# Nanobody substitutions against a TIGR03757 family protein

The target was a TIGR03757 family integrating conjugative element protein from Enterobacterales.

Target sequence: MKKPGLLLLMGWMVSLSTGAKTVIYTDRQHPPVNLASGSQVVWLDAPEQFQQQYFAQLSADPRQAMKQAQTRLQSPQWREQEQQIINAWQHVIRGRALGVQKYPAVVFDDRDVVYGTADMAKATALREQHQP

Starting nanobody (both chains numbered sequentially): EVQLQESGGGLVQAGGSLRLSCAASGSIFLGLRDGWYRQAPGKQREVVAVILHGGRALYVDSVKGRFTISRDNAKNTVYLQMNSLKPEDTAVYYCNVYDFVRGAEQEWGKGTLVTVSS

All structures and binding changes described here were computed, not observed experimentally.

## 1. Ser27Asp + Gly54Phe + Tyr98Phe

In the starting nanobody, Ser27 had no stable contact, Gly54 grazed target Glu82, and Tyr98 packed against target Gln51 and Gln52. The candidate was predicted to be strongly deleterious. No reliable pose emerged, so contacts could not explain why.

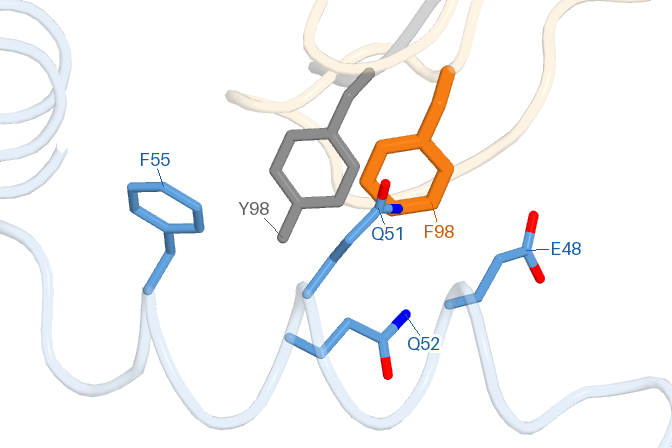
Tyr98Phe near target Gln51 and Gln52, with the old side chain gray, the new one orange and target residues blue. Throughout, dashed lines are the polar contacts of just the one model drawn; a bond that most other predictions lack is treated as absent in the text.

## 2. Leu32Tyr + Ala104Tyr + Glu105Tyr

Leu32 in CDR1 lay against target Gln51, Phe55 and Leu73. In CDR3, Ala104 skimmed target Glu48 and Gln52, while Glu105 sat against the like-charged Glu48. The prediction was deleterious. Tyr105 hydrogen-bonded to target Gln51 and Tyr104 contributed little, while Tyr32 kept only Gln51. Lost hydrophobic packing may have outweighed the relief of charge repulsion.

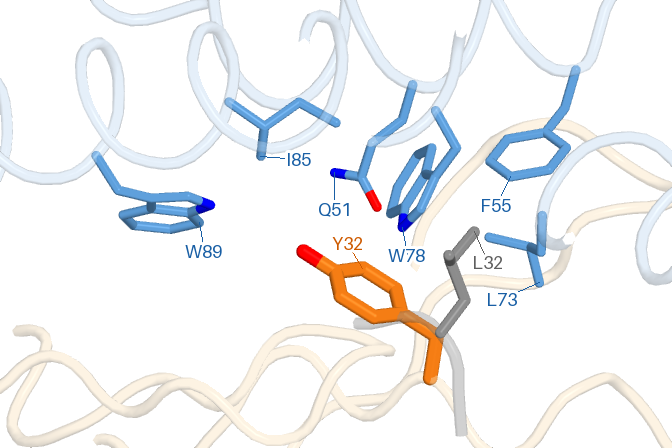
Leu32Tyr beside target Gln51, Phe55 and Leu73.

## 3. Arg33Lys + Tyr59Gln

Arg33 formed a salt bridge with target Glu48, and Tyr59 brushed target Ile93. This pair was predicted to be deleterious. Lys33 kept the charge but lost the bridge, resting on target Trp89, while Gln59 stayed peripheral. These contacts did not establish which change was costly.

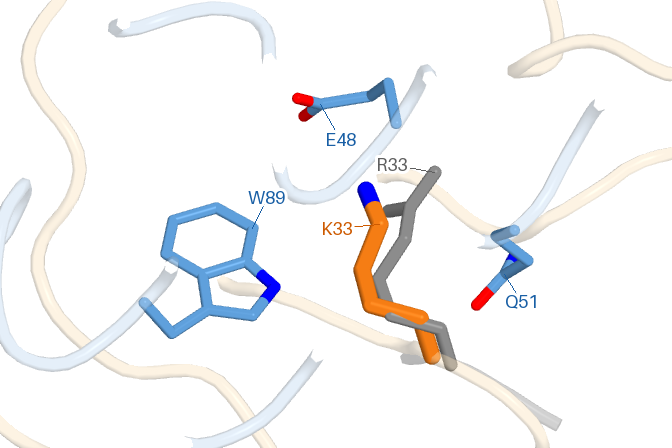
Arg33Lys with target Glu48 and Trp89.

## 4. Leu32Tyr + Leu52Asn + Tyr98Lys

Leu32 contacted target Gln51, Phe55 and Leu73; Leu52 in CDR2 covered target Ile85 and Ile86; Tyr98 met target Gln51 and Gln52. The model predicted a deleterious effect, and the pose shifted. Tyr32 moved onto the target's Glu82–Trp89 stretch, Asn52 hydrogen-bonded to target Glu82, and Lys98 paired with target Glu48. The new polar bonds apparently did not repay the lost packing, including that of binder Phe100 on target Leu58 and Ala69.

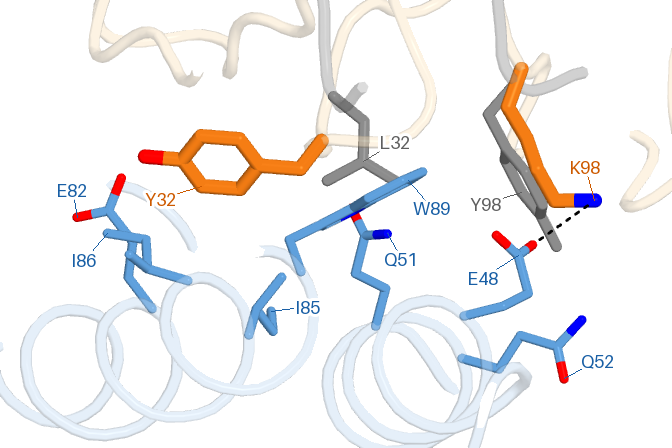
Leu32Tyr and Tyr98Lys near target Glu48, Glu82 and Trp89, with the old binder laid onto the new pose.

## 5. Gly54Ala + Tyr98Gly + Val101Leu

Gly54 lay at the edge of target Glu82, Tyr98 against target Gln51 and Gln52, and Val101 against target Pro62. Together the substitutions were predicted to be deleterious. Ala54 gained a backbone hydrogen bond to target Glu82, but Gly98 had no lasting contact and Leu101 only grazed target Ala65. Weaker CDR3 packing was a plausible cause.

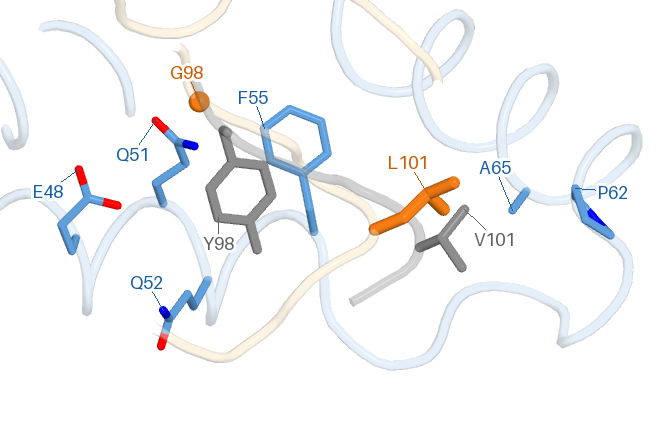
Tyr98Gly and Val101Leu near target Gln51, Gln52, Pro62 and Ala65.

## 6. Leu52Phe + Gly54Ser

Leu52 rested on target Ile85 and Ile86, and Gly54 scarcely reached target Glu82. Predicted to be beneficial, this candidate became the running best, carrying both substitutions forward. Phe52 kept both isoleucines and added target Trp89. Ser54 hydrogen-bonded to target Glu82 through backbone and side chain, and binder His53 gained a backbone bond to Glu82 and packing on target Trp78. A broader hydrophobic surface beside a carboxylate anchor probably outweighed a few contacts lost elsewhere, though neither substitution was tested alone.

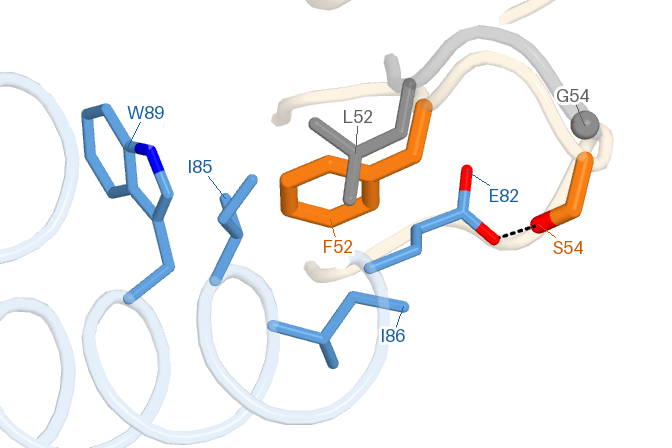
Leu52Phe and Gly54Ser against target Glu82, Ile85, Ile86 and Trp89.

## 7. Ile28Thr + His53Arg

Ile28 touched target Met66, while His53 packed against target Leu73 and Trp78 and bonded through its backbone to Glu82. The predicted effect was neutral, leaving the running best unchanged. Thr28 nearly lost target Met66, and Arg53 lost Trp78 but kept the other two contacts. The surviving backbone bond, which needs no particular side chain, may have cushioned the change.

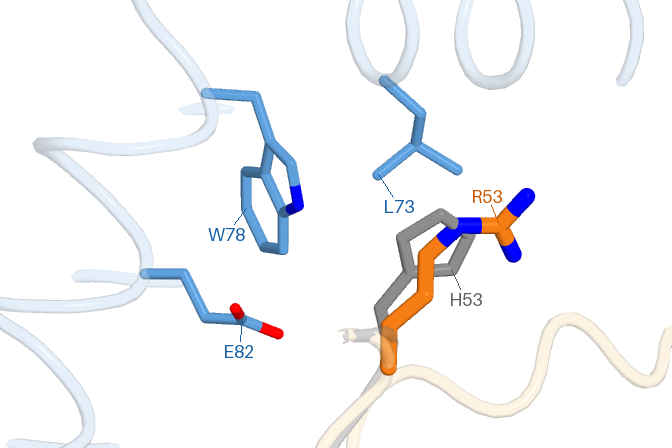
His53Arg among target Leu73, Trp78 and Glu82.

## 8. Ile28Gly + Tyr98Phe

Ile28 leaned on target Met66, and Tyr98 now only skirted target Glu48, Gln51 and Gln52. This pair was predicted to be neutral. Gly28 hardly reached target Met66, while Phe98 packed against target Gln51. Ile28 and the Tyr98 hydroxyl both seemed dispensable here, suggesting that Tyr98Phe alone had not caused the first candidate's result.

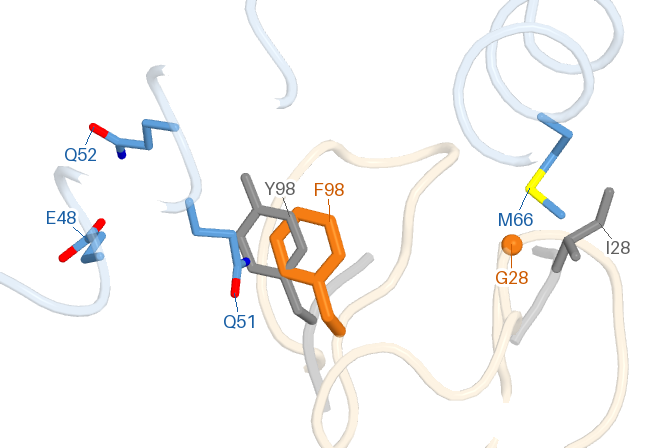
Tyr98Phe and Ile28Gly with target Gln51 and Met66.

## 9. Ile28Phe + Leu30Glu + His53Leu

Ile28 and Leu30 shared target Met66, and His53 engaged target Leu73, Trp78 and Glu82. A deleterious effect was predicted. Phe28 and Glu30 made no persistent contacts, and Leu53 retained only the backbone bond. Since position 28 had tolerated lost packing, the likelier costs were a charge facing methionine and the loss of packing at 53.

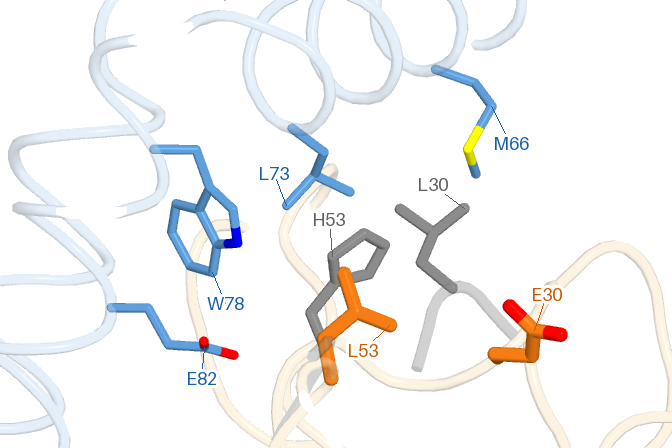
His53Leu and Leu30Glu near target Met66, Leu73 and Trp78.

## 10. Phe52Leu + His53Trp

Phe52 spanned target Ile85, Ile86 and Trp89, with His53 on target Leu73, Trp78 and Glu82. The combination was predicted to be deleterious. Leu52 touched target Glu82 and both isoleucines but missed Trp89, and Trp53 kept only target Leu73. Losing both tryptophan contacts and a backbone bond probably loosened CDR2.

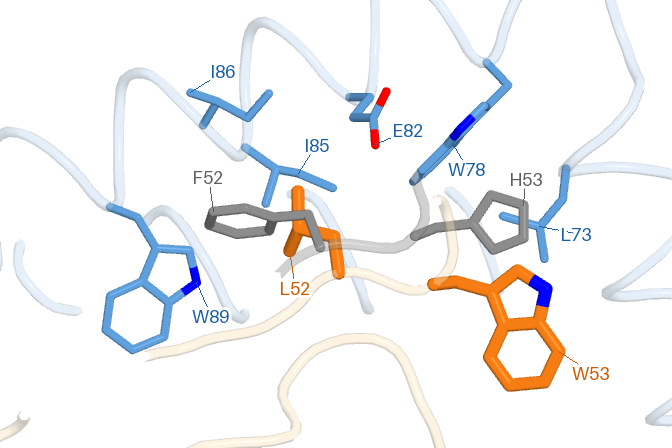
Phe52Leu and His53Trp with target Trp78, Glu82 and Trp89.

## 11. Arg33Ile + His53Tyr

Arg33 bridged to target Glu48 and lay on Trp89, while His53 met target Leu73, Trp78 and Glu82. The prediction came out neutral. Tyr53 reproduced all three histidine contacts, Ile33 packed against target Gln51, and binder Ile28 and Ala104 gained some packing. The salt bridge therefore appeared replaceable.

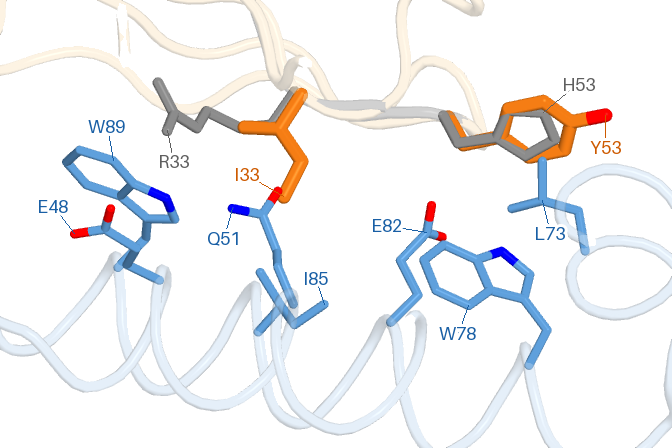
His53Tyr and Arg33Ile near target Glu48, Gln51, Leu73 and Trp78.

## 12. His53Arg + Arg56Thr

His53 contacted target Leu73, Trp78 and Glu82, and Arg56 hydrogen-bonded to target Gln83 while lying on Ile86. These substitutions were predicted to be neutral. Arg53 preserved the histidine's contacts and Thr56 kept target Ile86, although binder Leu30 slipped off target Met66. The bond to Gln83 seemed to matter little.

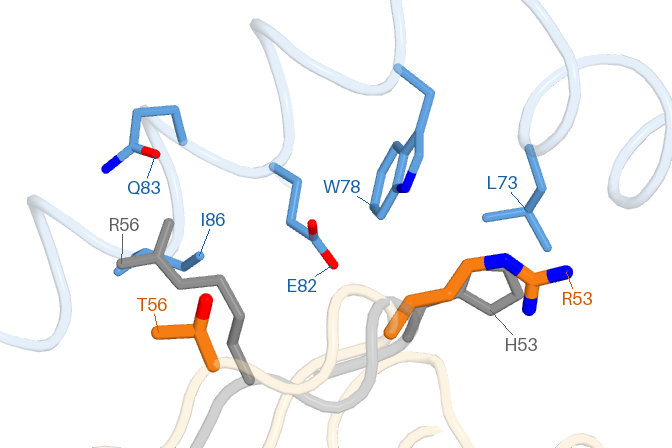
His53Arg and Arg56Thr with target Trp78, Gln83 and Ile86.

## 13. Leu32Asn + Arg56Asn + Phe100Met

Leu32 now touched target Gln51, Phe55 and Trp78; Arg56 touched target Gln83 and Ile86; Phe100 touched target Phe55 and Ala69. The model predicted a neutral result. Asn32 kept only target Gln51, and Asn56 only Ile86. Flexible Met100 reached target Phe55 and Leu73, and framework Tyr37 gained target Trp89, perhaps offsetting the packing lost at 32 and by His53.

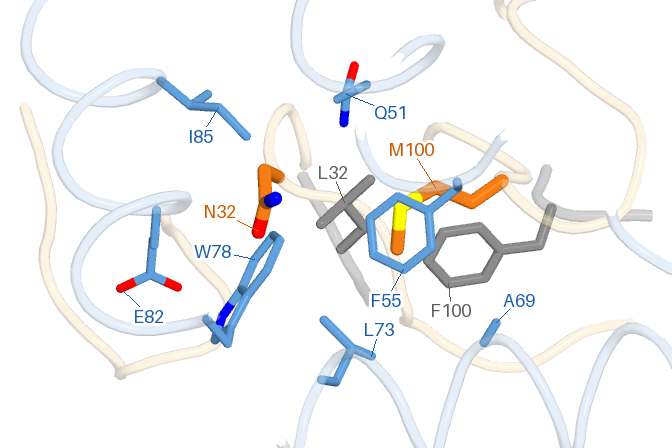
Leu32Asn and Phe100Met around target Gln51, Phe55 and Leu73.

## 14. Arg56Met + Phe100Tyr

Arg56 met target Gln83 and Ile86, and Phe100 sat on target Phe55 and Ala69. The pair was neutral in the prediction. Met56 retained target Ile86, and Tyr100 packed against target Leu58, Met66 and Ala69. This hydrophobic patch apparently accepted more than one large side chain.

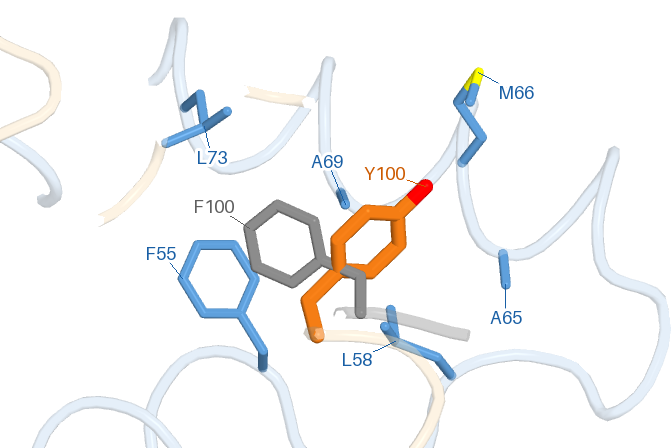
Phe100Tyr among target Phe55, Leu58, Met66 and Ala69.

## 15. Phe52Ile + Tyr98Met + Glu105Tyr

Phe52 covered target Ile85, Ile86 and Trp89, Tyr98 grazed target Glu48, Gln51 and Gln52, and Glu105 lay near target Glu48. This candidate was predicted to be deleterious. Met98 packed against target Glu48 and Gln51, and Tyr105 found no stable partner. Ile52 reached only target Glu82, while binder His53 lost its Trp78 contact and backbone bond. The branched isoleucine probably seated CDR2 less well.

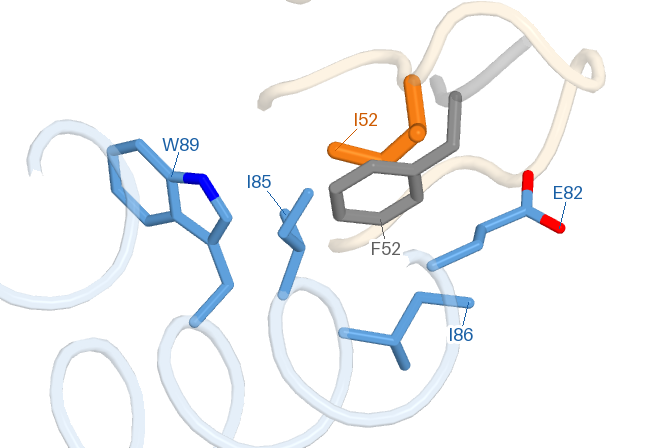
Phe52Ile beside target Glu82, Ile85, Ile86 and Trp89.

## 16. Phe52Asn + Tyr98Ala + Phe100Leu

Phe52 lay across target Ile85, Ile86 and Trp89, Tyr98 lightly met the target around Gln51, and Phe100 contacted target Phe55 and Ala69. The predicted effect was strongly deleterious. Leu100 kept both contacts and Ala98 remained marginal. Asn52 traded its packing for a hydrogen bond to target Glu82, while binder His53 and Ser54 lost their backbone bonds to that residue. Disruption of CDR2 was the likeliest cause.

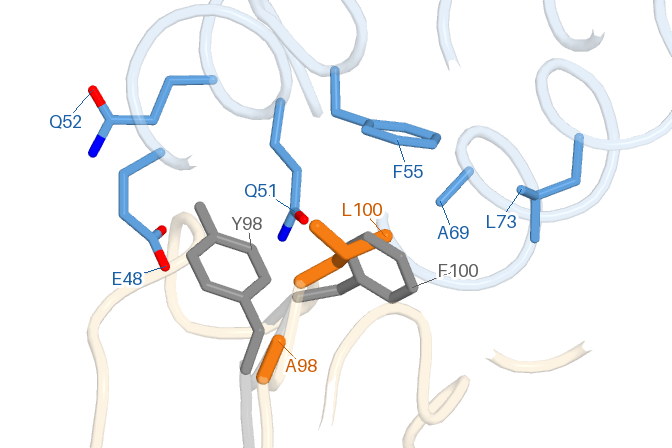
Phe100Leu and Tyr98Ala near target Gln51, Phe55 and Ala69.

## 17. Leu32Ile + Arg33Thr + Gly103Asp

Leu32 packed against target Gln51, Phe55 and Trp78, Arg33 engaged target Glu48 and Trp89, and Gly103 brushed target Gln52. The candidate was predicted to be beneficial and became the running best. Ile32 gathered target Phe55, Leu73 and Trp78, Thr33 hydrogen-bonded to target Gln51, and Asp103 had no stable contact. Binder Phe52 added target Glu82, and Tyr98 added target Phe55. A closer match of nonpolar and polar partners may explain the gain, though no substitution was isolated.

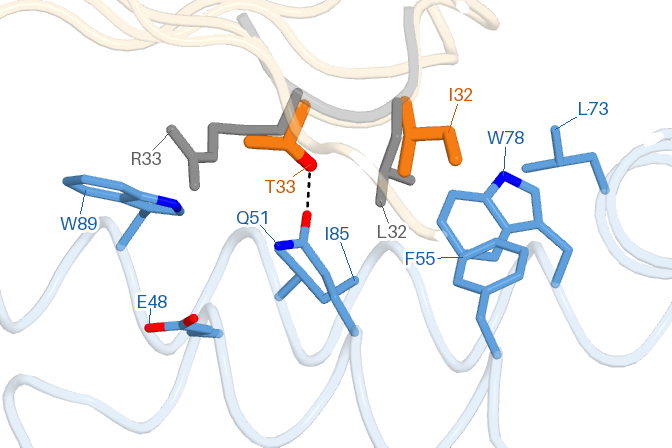
Leu32Ile and Arg33Thr with target Gln51, Phe55, Leu73 and Trp78.

## What the predictions favor

Candidate 17 was the best overall, carrying Leu32Ile + Arg33Thr + Leu52Phe + Gly54Ser + Gly103Asp. Its interface was modelled confidently, and it was predicted to bind far better than the start.

Final nanobody: EVQLQESGGGLVQAGGSLRLSCAASGSIFLGITDGWYRQAPGKQREVVAVIFHSGRALYVDSVKGRFTISRDNAKNTVYLQMNSLKPEDTAVYYCNVYDFVRDAEQEWGKGTLVTVSS

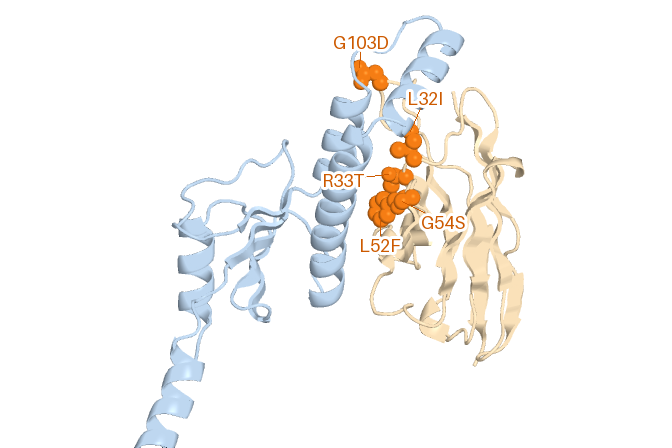
The final complex, with the target pale blue, the binder pale orange and side chains that differ from the start as orange spheres.

The predictions favored a CDR2 anchored on the target's Glu82–Trp89 helix: phenylalanine at binder 52 over Ile85, Ile86 and Trp89, and a small hydrogen-bond donor, serine, at 54 for Glu82. At 53, histidine, tyrosine or arginine preserved both packing and the backbone bond. Binder Tyr37, Val47, Val50 and Leu58 completed the cover of target Trp89.

Elsewhere, they favored aliphatic side chains at binder 30 and 32 against target Met66, Leu73, Phe55 and Trp78, and threonine at 33 for target Gln51. An aromatic ring suited 98, and phenylalanine, tyrosine or methionine suited 100. Positions 28 and 56 were tolerant, and the salt bridge to target Glu48 was unnecessary.

The changes to avoid, each seen only in combination, were leucine, isoleucine or asparagine in place of Phe52, tyrosine at 32 or 105, glutamate at 30, leucine or tryptophan at 53, phenylalanine at 54, and loss of the ring at 98.